A minibinder for an SH3 domain-containing protein, step by step

The starting design is a 76-residue minibinder that rests on its target, an SH3 domain-containing protein from Betaproteobacteria, mainly through its second helix. All structures and effects described here come from computation, not measurement.

Target sequence, possibly one domain of the protein: MKKVSILLLAMFFTYPVFAKEFKTGTYFVKETALEERLAPNPKGKVTNRIYRQQKVDVLEVKGNWGRVSKYYDGEVEGEKGQVARWVLIKGLSTTRPSDLAQPTIKSDPRILKDAIPKVGENGLNENDIKILYKGATKFLNSGQCANVEYADKSVSKPNTYFVNCGGPNIFFTPSDL

Starting binder: MTLTVSYNPKTGIRTLRFEDDDGNVVEIEYAREEAKAALDELLSKLPDLDESTRRKIKRSHGRGVQSDEDSFTSTL

Predicted complex (target, then binder):
Amino acid sequence: MKKVSILLLAMFFTYPVFAKEFKTGTYFVKETALEERLAPNPKGKVTNRIYRQQKVDVLEVKGNWGRVSKYYDGEVEGEKGQVARWVLIKGLSTTRPSDLAQPTIKSDPRILKDAIPKVGENGLNENDIKILYKGATKFLNSGQCANVEYADKSVSKPNTYFVNCGGPNIFFTPSDL
Amino acid sequence: MTLTVSYNPKTGIRTLRFEDDDGNVVEIEYAREEAKAALDELLSKLPDLDESTRRKIKRSHGRGVQSDEDSFTSTL
Repeated sequence: MKKVSILLLAMFFTYPVFAKEFKTGTYFVKETALEERLAPNPKGKVTNRIYRQQKVDVLEVKGNWGRVSKYYDGEVEGEKGQVARWVLIKGLSTTRPSDLAQPTIKSDPRILKDAIPKVGENGLNENDIKILYKGATKFLNSGQCANVEYADKSVSKPNTYFVNCGGPNIFFTPSDL
Repeated sequence: MTLTVSYNPKTGIRTLRFEDDDGNVVEIEYAREEAKAALDELLSKLPDLDESTRRKIKRSHGRGVQSDEDSFTSTL
């Protein structure tokens, strides 16, 4: 009788939830970037990233991982069977994180609205944004561009940026400035 | 909204994938040399996007155009 009573008390003390339960629902990326993996584990192939303030729906939870995409044919990733994209849920928040401070940049009407990313967009920092404005201004002032339609940092070329003025991308590095 | 470029190493074919906030998807398969045409086709299938979103799609596509990158995703 006393042994059974001790077991019941232990069960009462352990039944409250002591860890946050991760639930499906709408979240925002709170980290600068989160890796998206094809499996809900640290060995899953990283194929993509999501960035601060991006709104994402967590569609399924497995341990510390949230599925943030529909399942799709893994052949498009070179995989067999169905895959989805998974992120660490602890990098997400239920509230939208505050805007990052933006550098003070001289206005130029030849740079079209939204042509240059903001700080935090796609993991870009303040220095990246300054480099993009310097590059855009260089090509406008040289007459190579009449307007800048968009500019960004290259994904594949290290320390490389580009400006687009309606034709092919114009690639440059900070040393070209 | 997201724009994803995926690369199938078995075939060498890329997929340009747009997903809106409602989960609707438009996908275009293309070879590397067809990247510009794939972008134009994608945009032609999305006539209701505003100018800012269309510019962000073009910008995101441009990040990988001269790349040997296997895959990337951009937030729009």

Along that helix, S52 and R55 hydrogen-bond to the target around K113 and D114, and K58 lies against target Y150. R59 forms salt bridges with target E121 and D152, R63 spreads over target N122, D152, V155 and F162, and Q66 meets target F171. Outside the helix, K10 pairs with target E75 and F72 rests on target V155. Each step makes replacements in the binder and is compared with the working design, the best one so far.

1. What happens when E69→Q removes a negative charge from a binder loop? The calculation finds little difference, and the working design stays. Neither the glutamate nor the glutamine holds a steady contact with the target, which may be why the charge matters so little.

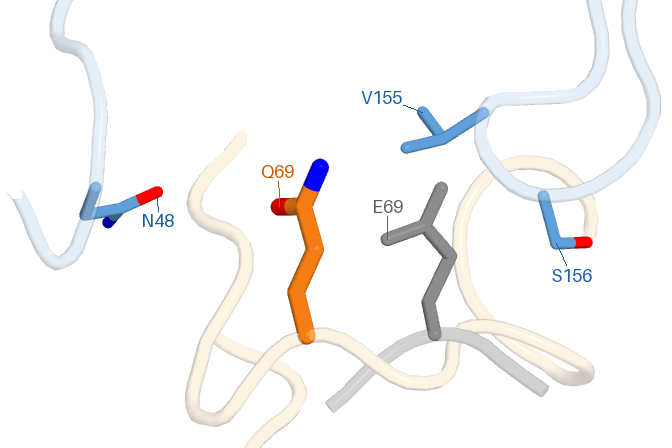
E69→Q near target N48, V155 and S156, with the old side chain gray, the new one orange and target residues blue. Each close-up shows one of several predicted models, with close polar atoms joined by dashes; the text goes by what most predictions agree on, which may be fewer bonds.

2. How does Q66→M, in the second helix, fare? It is predicted to bind better and is carried forward. Methionine keeps the glutamine's contact with target F171 and also reaches target K157, although binder K10 loses its salt bridge with target E75. A flexible, nonpolar side chain plausibly suits the aromatic ring of F171 in this arrangement.

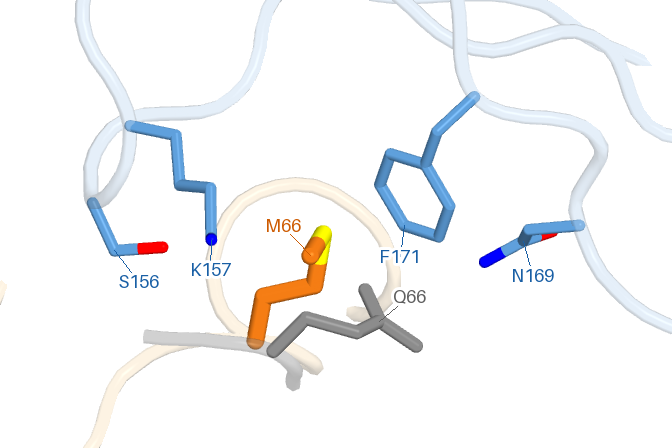
Q66→M with target S156, K157, N169 and F171.

3. What comes of H61→K/T75→S, in the second helix and fourth strand? The pair is computed to be about neutral and is not kept. Position 61 has no steady target contact with either residue. Serine gives up the threonine's hydrogen bonds to target Q54 and N122, and binder R55, R59 and R63 also shed contacts. The contacts do not explain why these losses cost so little.

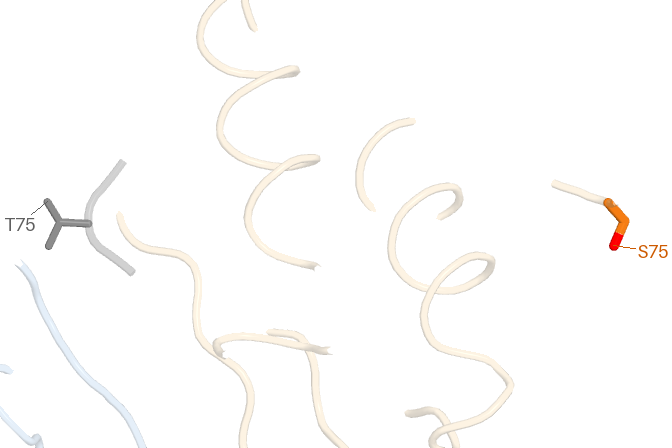
T75→S, with the old binder laid onto the new pose and no target residue close enough to draw.

4. How does the design respond to D21→F/R63→E? The calculation disfavors the pair, so it is dropped. The binder sits differently, with loop residue F21 against target S69 and Y72, where the aspartate had no steady partner. E63 hydrogen-bonds to target S154, V155 and S156 but leaves the arginine's neighbors N122, D152 and F162. Repulsion from the acidic D152 could contribute, though the two replacements cannot be judged separately.

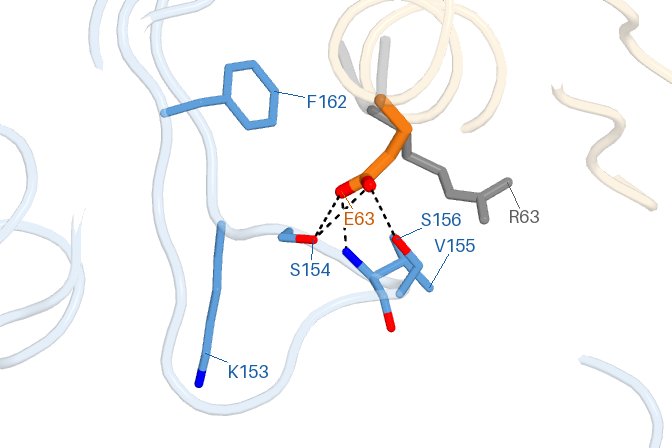
R63→E with target K153, S154, V155, S156 and F162, the old binder laid onto the new pose.

5. What about K10→G, which removes a loop side chain? Predicted binding is essentially unchanged, and the lysine stays. By now it only grazes target G78, and glycine has no steady contact. The binder shifts, bringing P9 onto target Y72 and pairing D70 with target R85, while M66 and F72 lose their packing. These gains and losses may roughly cancel.

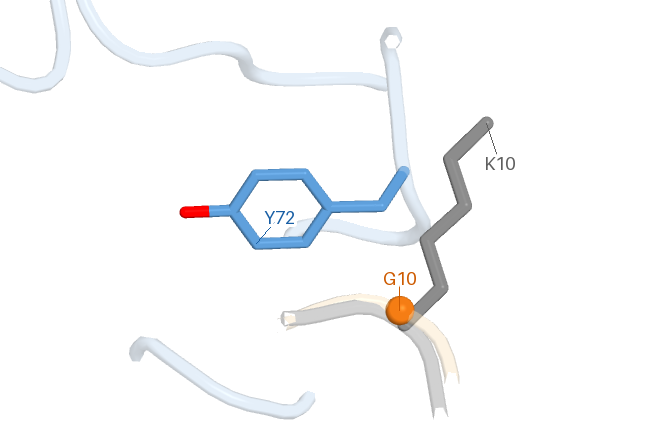
K10→G with target Y72, the old binder laid onto the new pose.

6. Where does G62→A/D70→Y lead? This pair is computed to be favorable and joins the working design. In the helix, glycine only brushed target F162, N169 and F171, whereas alanine sets its methyl group against F162. In the loop, tyrosine rests on target V76, where the aspartate had no steady partner. The binder also shifts, bringing P9 to target V76 and giving R63 a salt bridge with target D152. Added nonpolar contact is a reasonable explanation, and alanine generally steadies a helix, but neither replacement can take the credit alone.

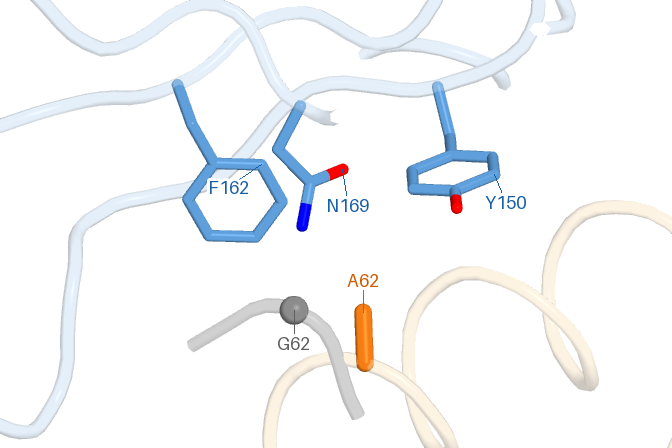
G62→A with target Y150, F162 and N169.

7. What is the effect of D21→N/R55→D? The variant is predicted to bind far worse and is discarded. No reliable placement on the target emerges, so its contacts cannot be described. Beforehand, D21 only skimmed target K55, while binder R55 lay against target L112 and E149 and hydrogen-bonded to the backbone of K113. A short acidic residue beside target E149 is the likelier problem, although it is not tested alone.

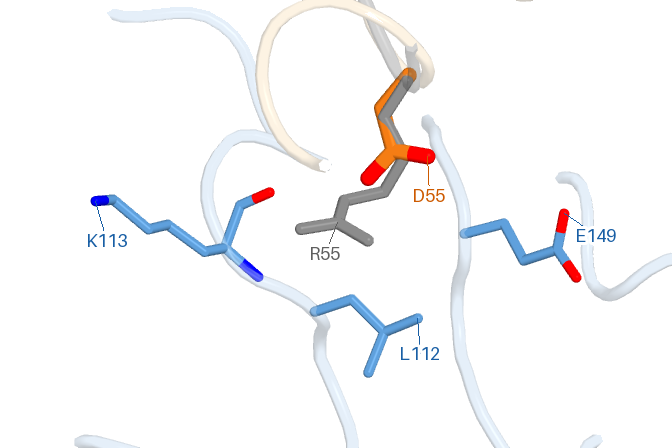
R55→D with target L112, K113 and E149, the variant laid onto the earlier design's pose.

8. How does the helix take A62→L? The replacement is computed to be strongly unfavorable, and alanine remains. Leucine still touches target F162, but binder M66 loses target F162 and F171, and R63 no longer lies against target D152. Binder S52 gains a contact with target K113. The pattern suggests that there is room for a methyl group here, while a larger side chain pushes its neighbors off the surface.

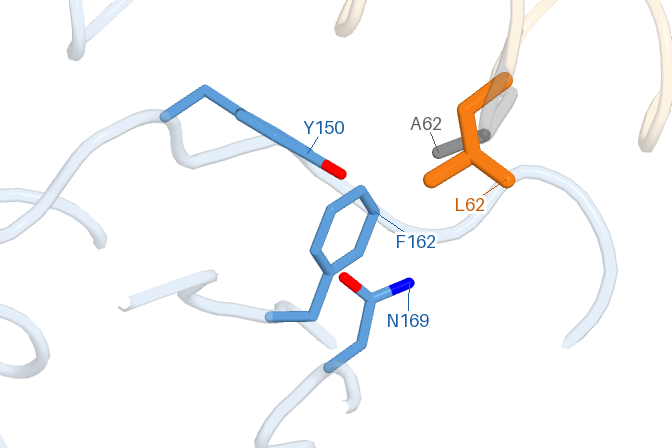
A62→L with target Y150, F162 and N169.

9. And R63→L, one position along? The calculation favors it, and leucine enters the working design. The arginine had a hydrogen bond to target N122, a salt bridge with D152 and packing that extended to V155 and F162. Leucine simply lies against target D152 and F162. A compact nonpolar group may fit beside the aromatic ring more comfortably, and binder R59 already supplies a positive partner for D152. A longer set of contacts need not mean better predicted binding.

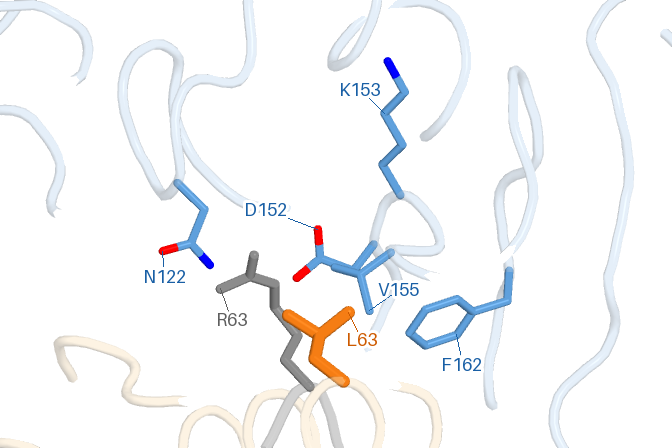
R63→L with target N122, D152, K153, V155 and F162.

10. What do the rings introduced by P9→F/S52→H do? The design is predicted to bind worse, so neither is kept. Phenylalanine meets target V76 as proline did, and histidine retains the serine's hydrogen bond and packing with target D114. However, binder R59 loses its hydrogen bonds to the backbone of target D114 and A115, and K10 comes off target E75. The extra bulk at either site may disturb nearby contacts without finding new partners.

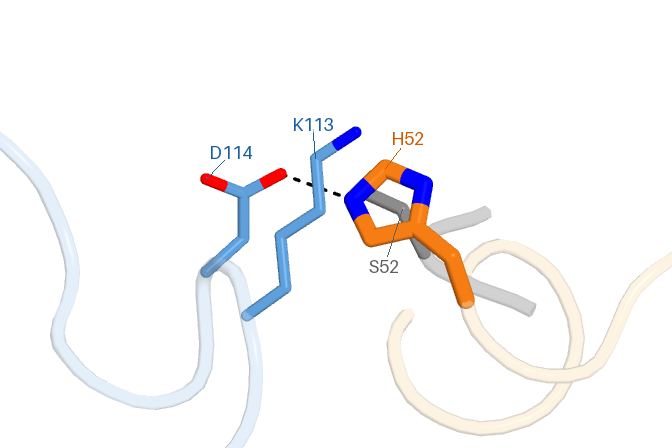
S52→H with target K113 and D114.

11. What follows from R59→V/Y70→F? The calculation strongly disfavors the pair, and the working design stands. The variant has no dependable position on the target. R59 had formed salt bridges with target E121 and D152, hydrogen-bonded to the backbone of D114 and A115, and lain against P117 and Y150. Valine has neither the reach nor the charge for that role. Since Y70, on target V76, loses only a hydroxyl group, the arginine's removal is the more probable cause.

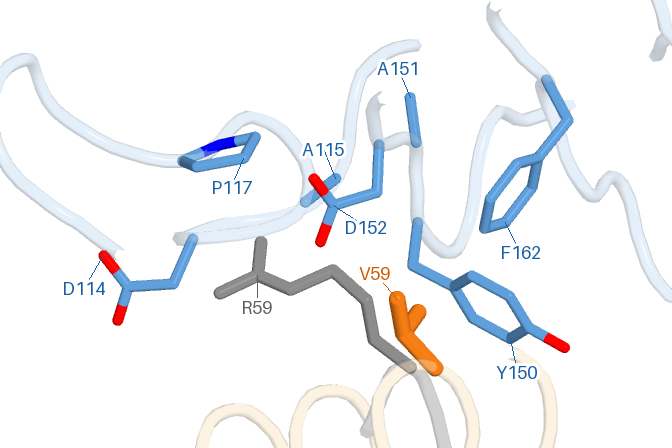
R59→V with target D114, A115, P117, Y150, A151, D152 and F162, the variant laid onto the earlier design's pose.

12. How does Y7→R/S60→A, in the first strand and second helix, turn out? It is favored by the calculation, and both replacements are carried forward. Neither position has a steady target contact before or after, and binder S52 even loses its packing on target D114. The contacts do not explain the gain, though an effect on the binder's own fold is conceivable.

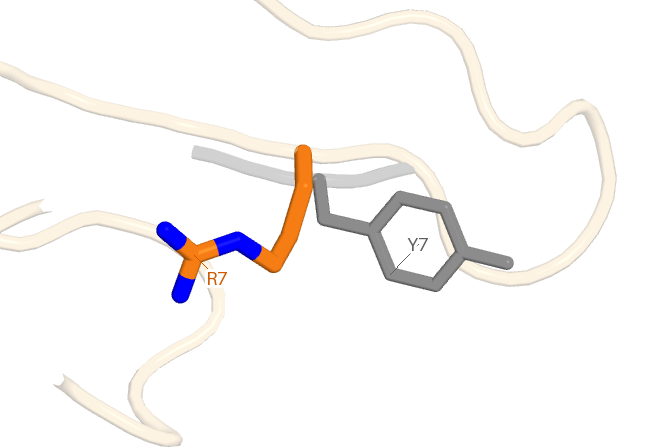
Y7→R, with no target residue close enough to draw.

13. What if M66→Q restores the original residue? The computed result is about level, and methionine stays. It lies across target S154, V155, F162 and F171. Glutamine keeps touching S154 and F171 and hydrogen-bonds to S154 and the backbone of V155, perhaps making up for the lost packing. Methionine's advantage in step 2 therefore seems to depend on the surrounding design.

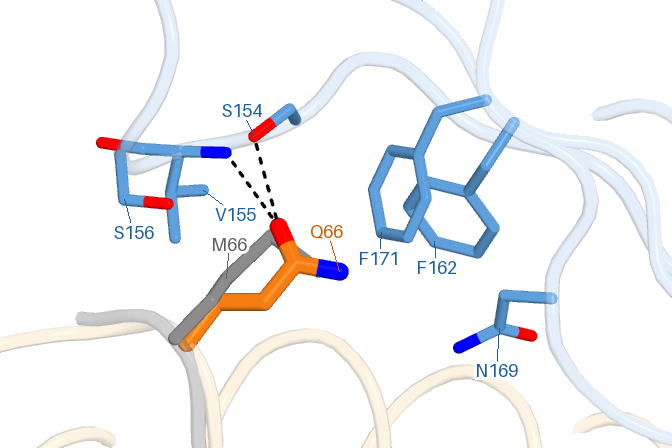
M66→Q with target S154, V155, S156, F162, N169 and F171.

14. What does L63→Y/Y70→H bring? Predicted binding is far worse, and the pair is set aside. Y63 meets target N122 and V155 in place of the leucine's D152 and F162. H70 keeps target V76 and E77, adds Y72 and R85, and hydrogen-bonds to E77 and R85. Meanwhile binder A62 leaves target F162, and R59 and K10 lose their salt bridges with target D152 and E75. A bulky ring at 63 may unseat the helix, but the histidine could share the responsibility.

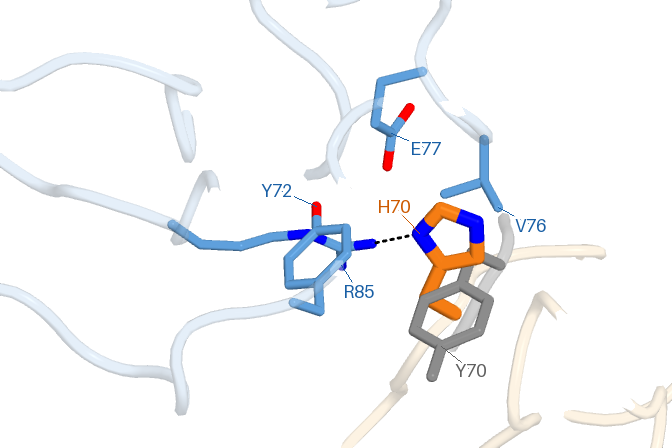
Y70→H with target Y72, V76, E77 and R85.

15. What happens when L63→R/M66→Q returns both positions to their starting residues? This is computed to be unfavorable, so leucine and methionine remain. Arginine regains target N122, V155 and the salt bridge with D152, while glutamine again trades some packing for hydrogen bonds to target S154 and V155. Because M66→Q alone made little difference, the loss points to position 63, in agreement with step 9.

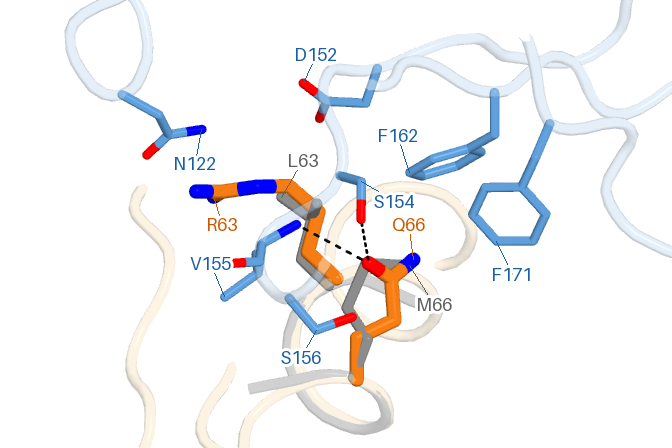
L63→R/M66→Q with target N122, D152, S154, V155, S156, F162 and F171.

16. How does S67→R, in the loop after the helix, fare? The calculation disfavors it, and serine is retained. Serine only grazes target V155, whereas arginine lies against it. Binder F72 then loses that same valine and E69 comes off target N48, although S52 and T75 gain packing on target D114 and Q54. The long side chain may displace more useful contacts than it supplies.

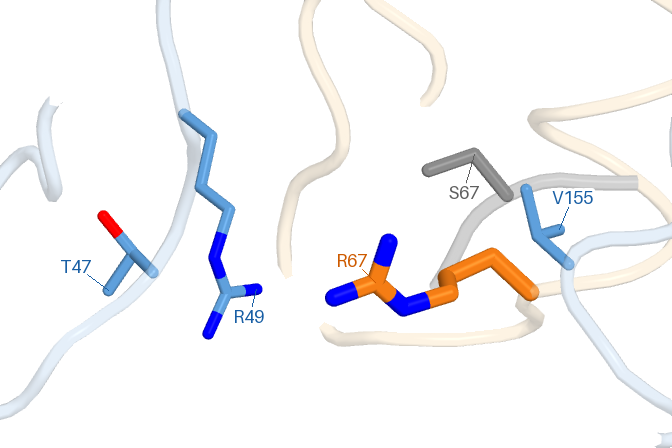
S67→R with target T47, R49 and V155.

17. What results from R55→S/A62→M in the helix? The pair is computed to be strongly unfavorable and is dropped. Serine hydrogen-bonds to the backbone of target E149 but gives up the arginine's packing on L112 and E149 and its bond to K113. Methionine keeps target F162 and reaches N169, while binder M66 loses target S154. Either could be costly, since step 7 also shortened position 55 and step 8 enlarged position 62.

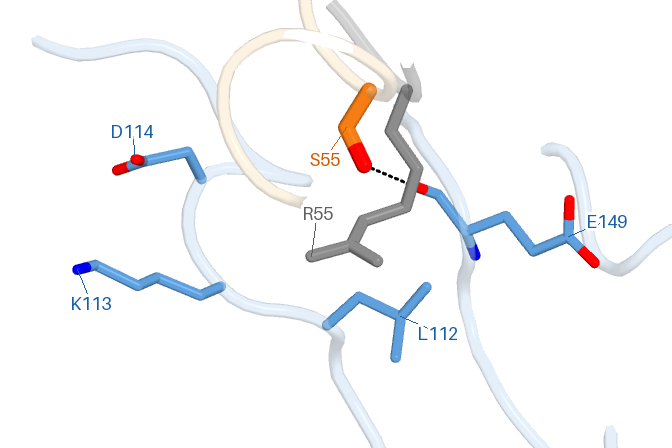
R55→S with target L112, K113, D114 and E149.

18. What does Y70→I do in the loop? The calculation rates it about the same, so tyrosine stays. Isoleucine rests on target V76 and E77 just as tyrosine does. This suggests that nonpolar bulk is enough here, with no special need for the ring or its hydroxyl group.

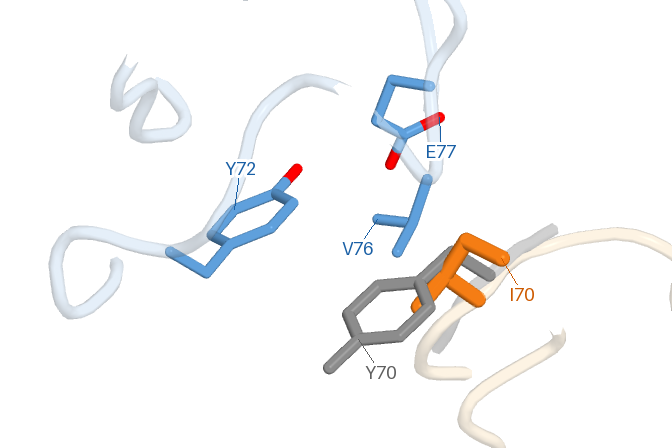
Y70→I with target Y72, V76 and E77.

The best design overall is the one reached in step 12, carrying Y7→R/S60→A/G62→A/R63→L/Q66→M/D70→Y. It is predicted to bind far better than the start, and its interface is modelled with confidence.

Final binder: MTLTVSRNPKTGIRTLRFEDDDGNVVEIEYAREEAKAALDELLSKLPDLDESTRRKIKRAHALGVMSDEYSFTSTL

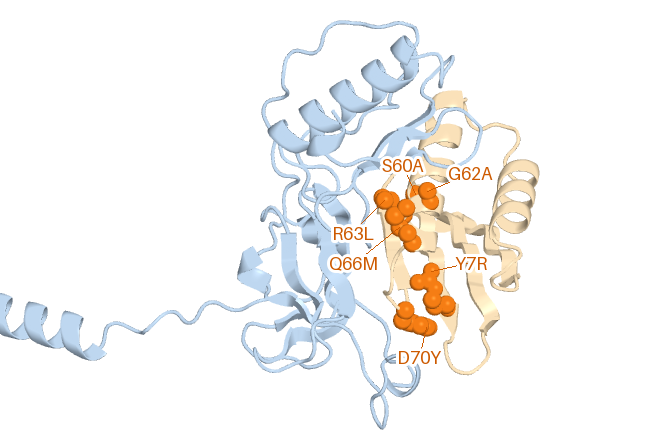
The final complex, with the target pale blue, the binder pale orange and the side chains that differ from the start as orange spheres.

For this target, the predictions favor a helix with charged side chains followed by closely fitted nonpolar ones. Binder R55 lies along target L112 and E149, K58 pairs with E149, and R59 bridges E121 and D152. Both arginines appear worth keeping, although each was replaced only alongside another residue. Around target F162, the calculation prefers alanine to leucine at binder position 62, and leucine to arginine at 63. Position 66 accepts methionine or glutamine against target F171. Beyond the helix, tyrosine or isoleucine at 70 covers target V76 and E77, while F72 rests on target V155.

The predictions argue against large side chains at binder position 62 and arginine at 67. With less certainty, since these came in pairs, they also disfavor short residues at 55 or 59, glutamate or tyrosine at 63, and added rings at 9 and 52. New contacts seem most useful when they leave the neighboring residues seated on the target.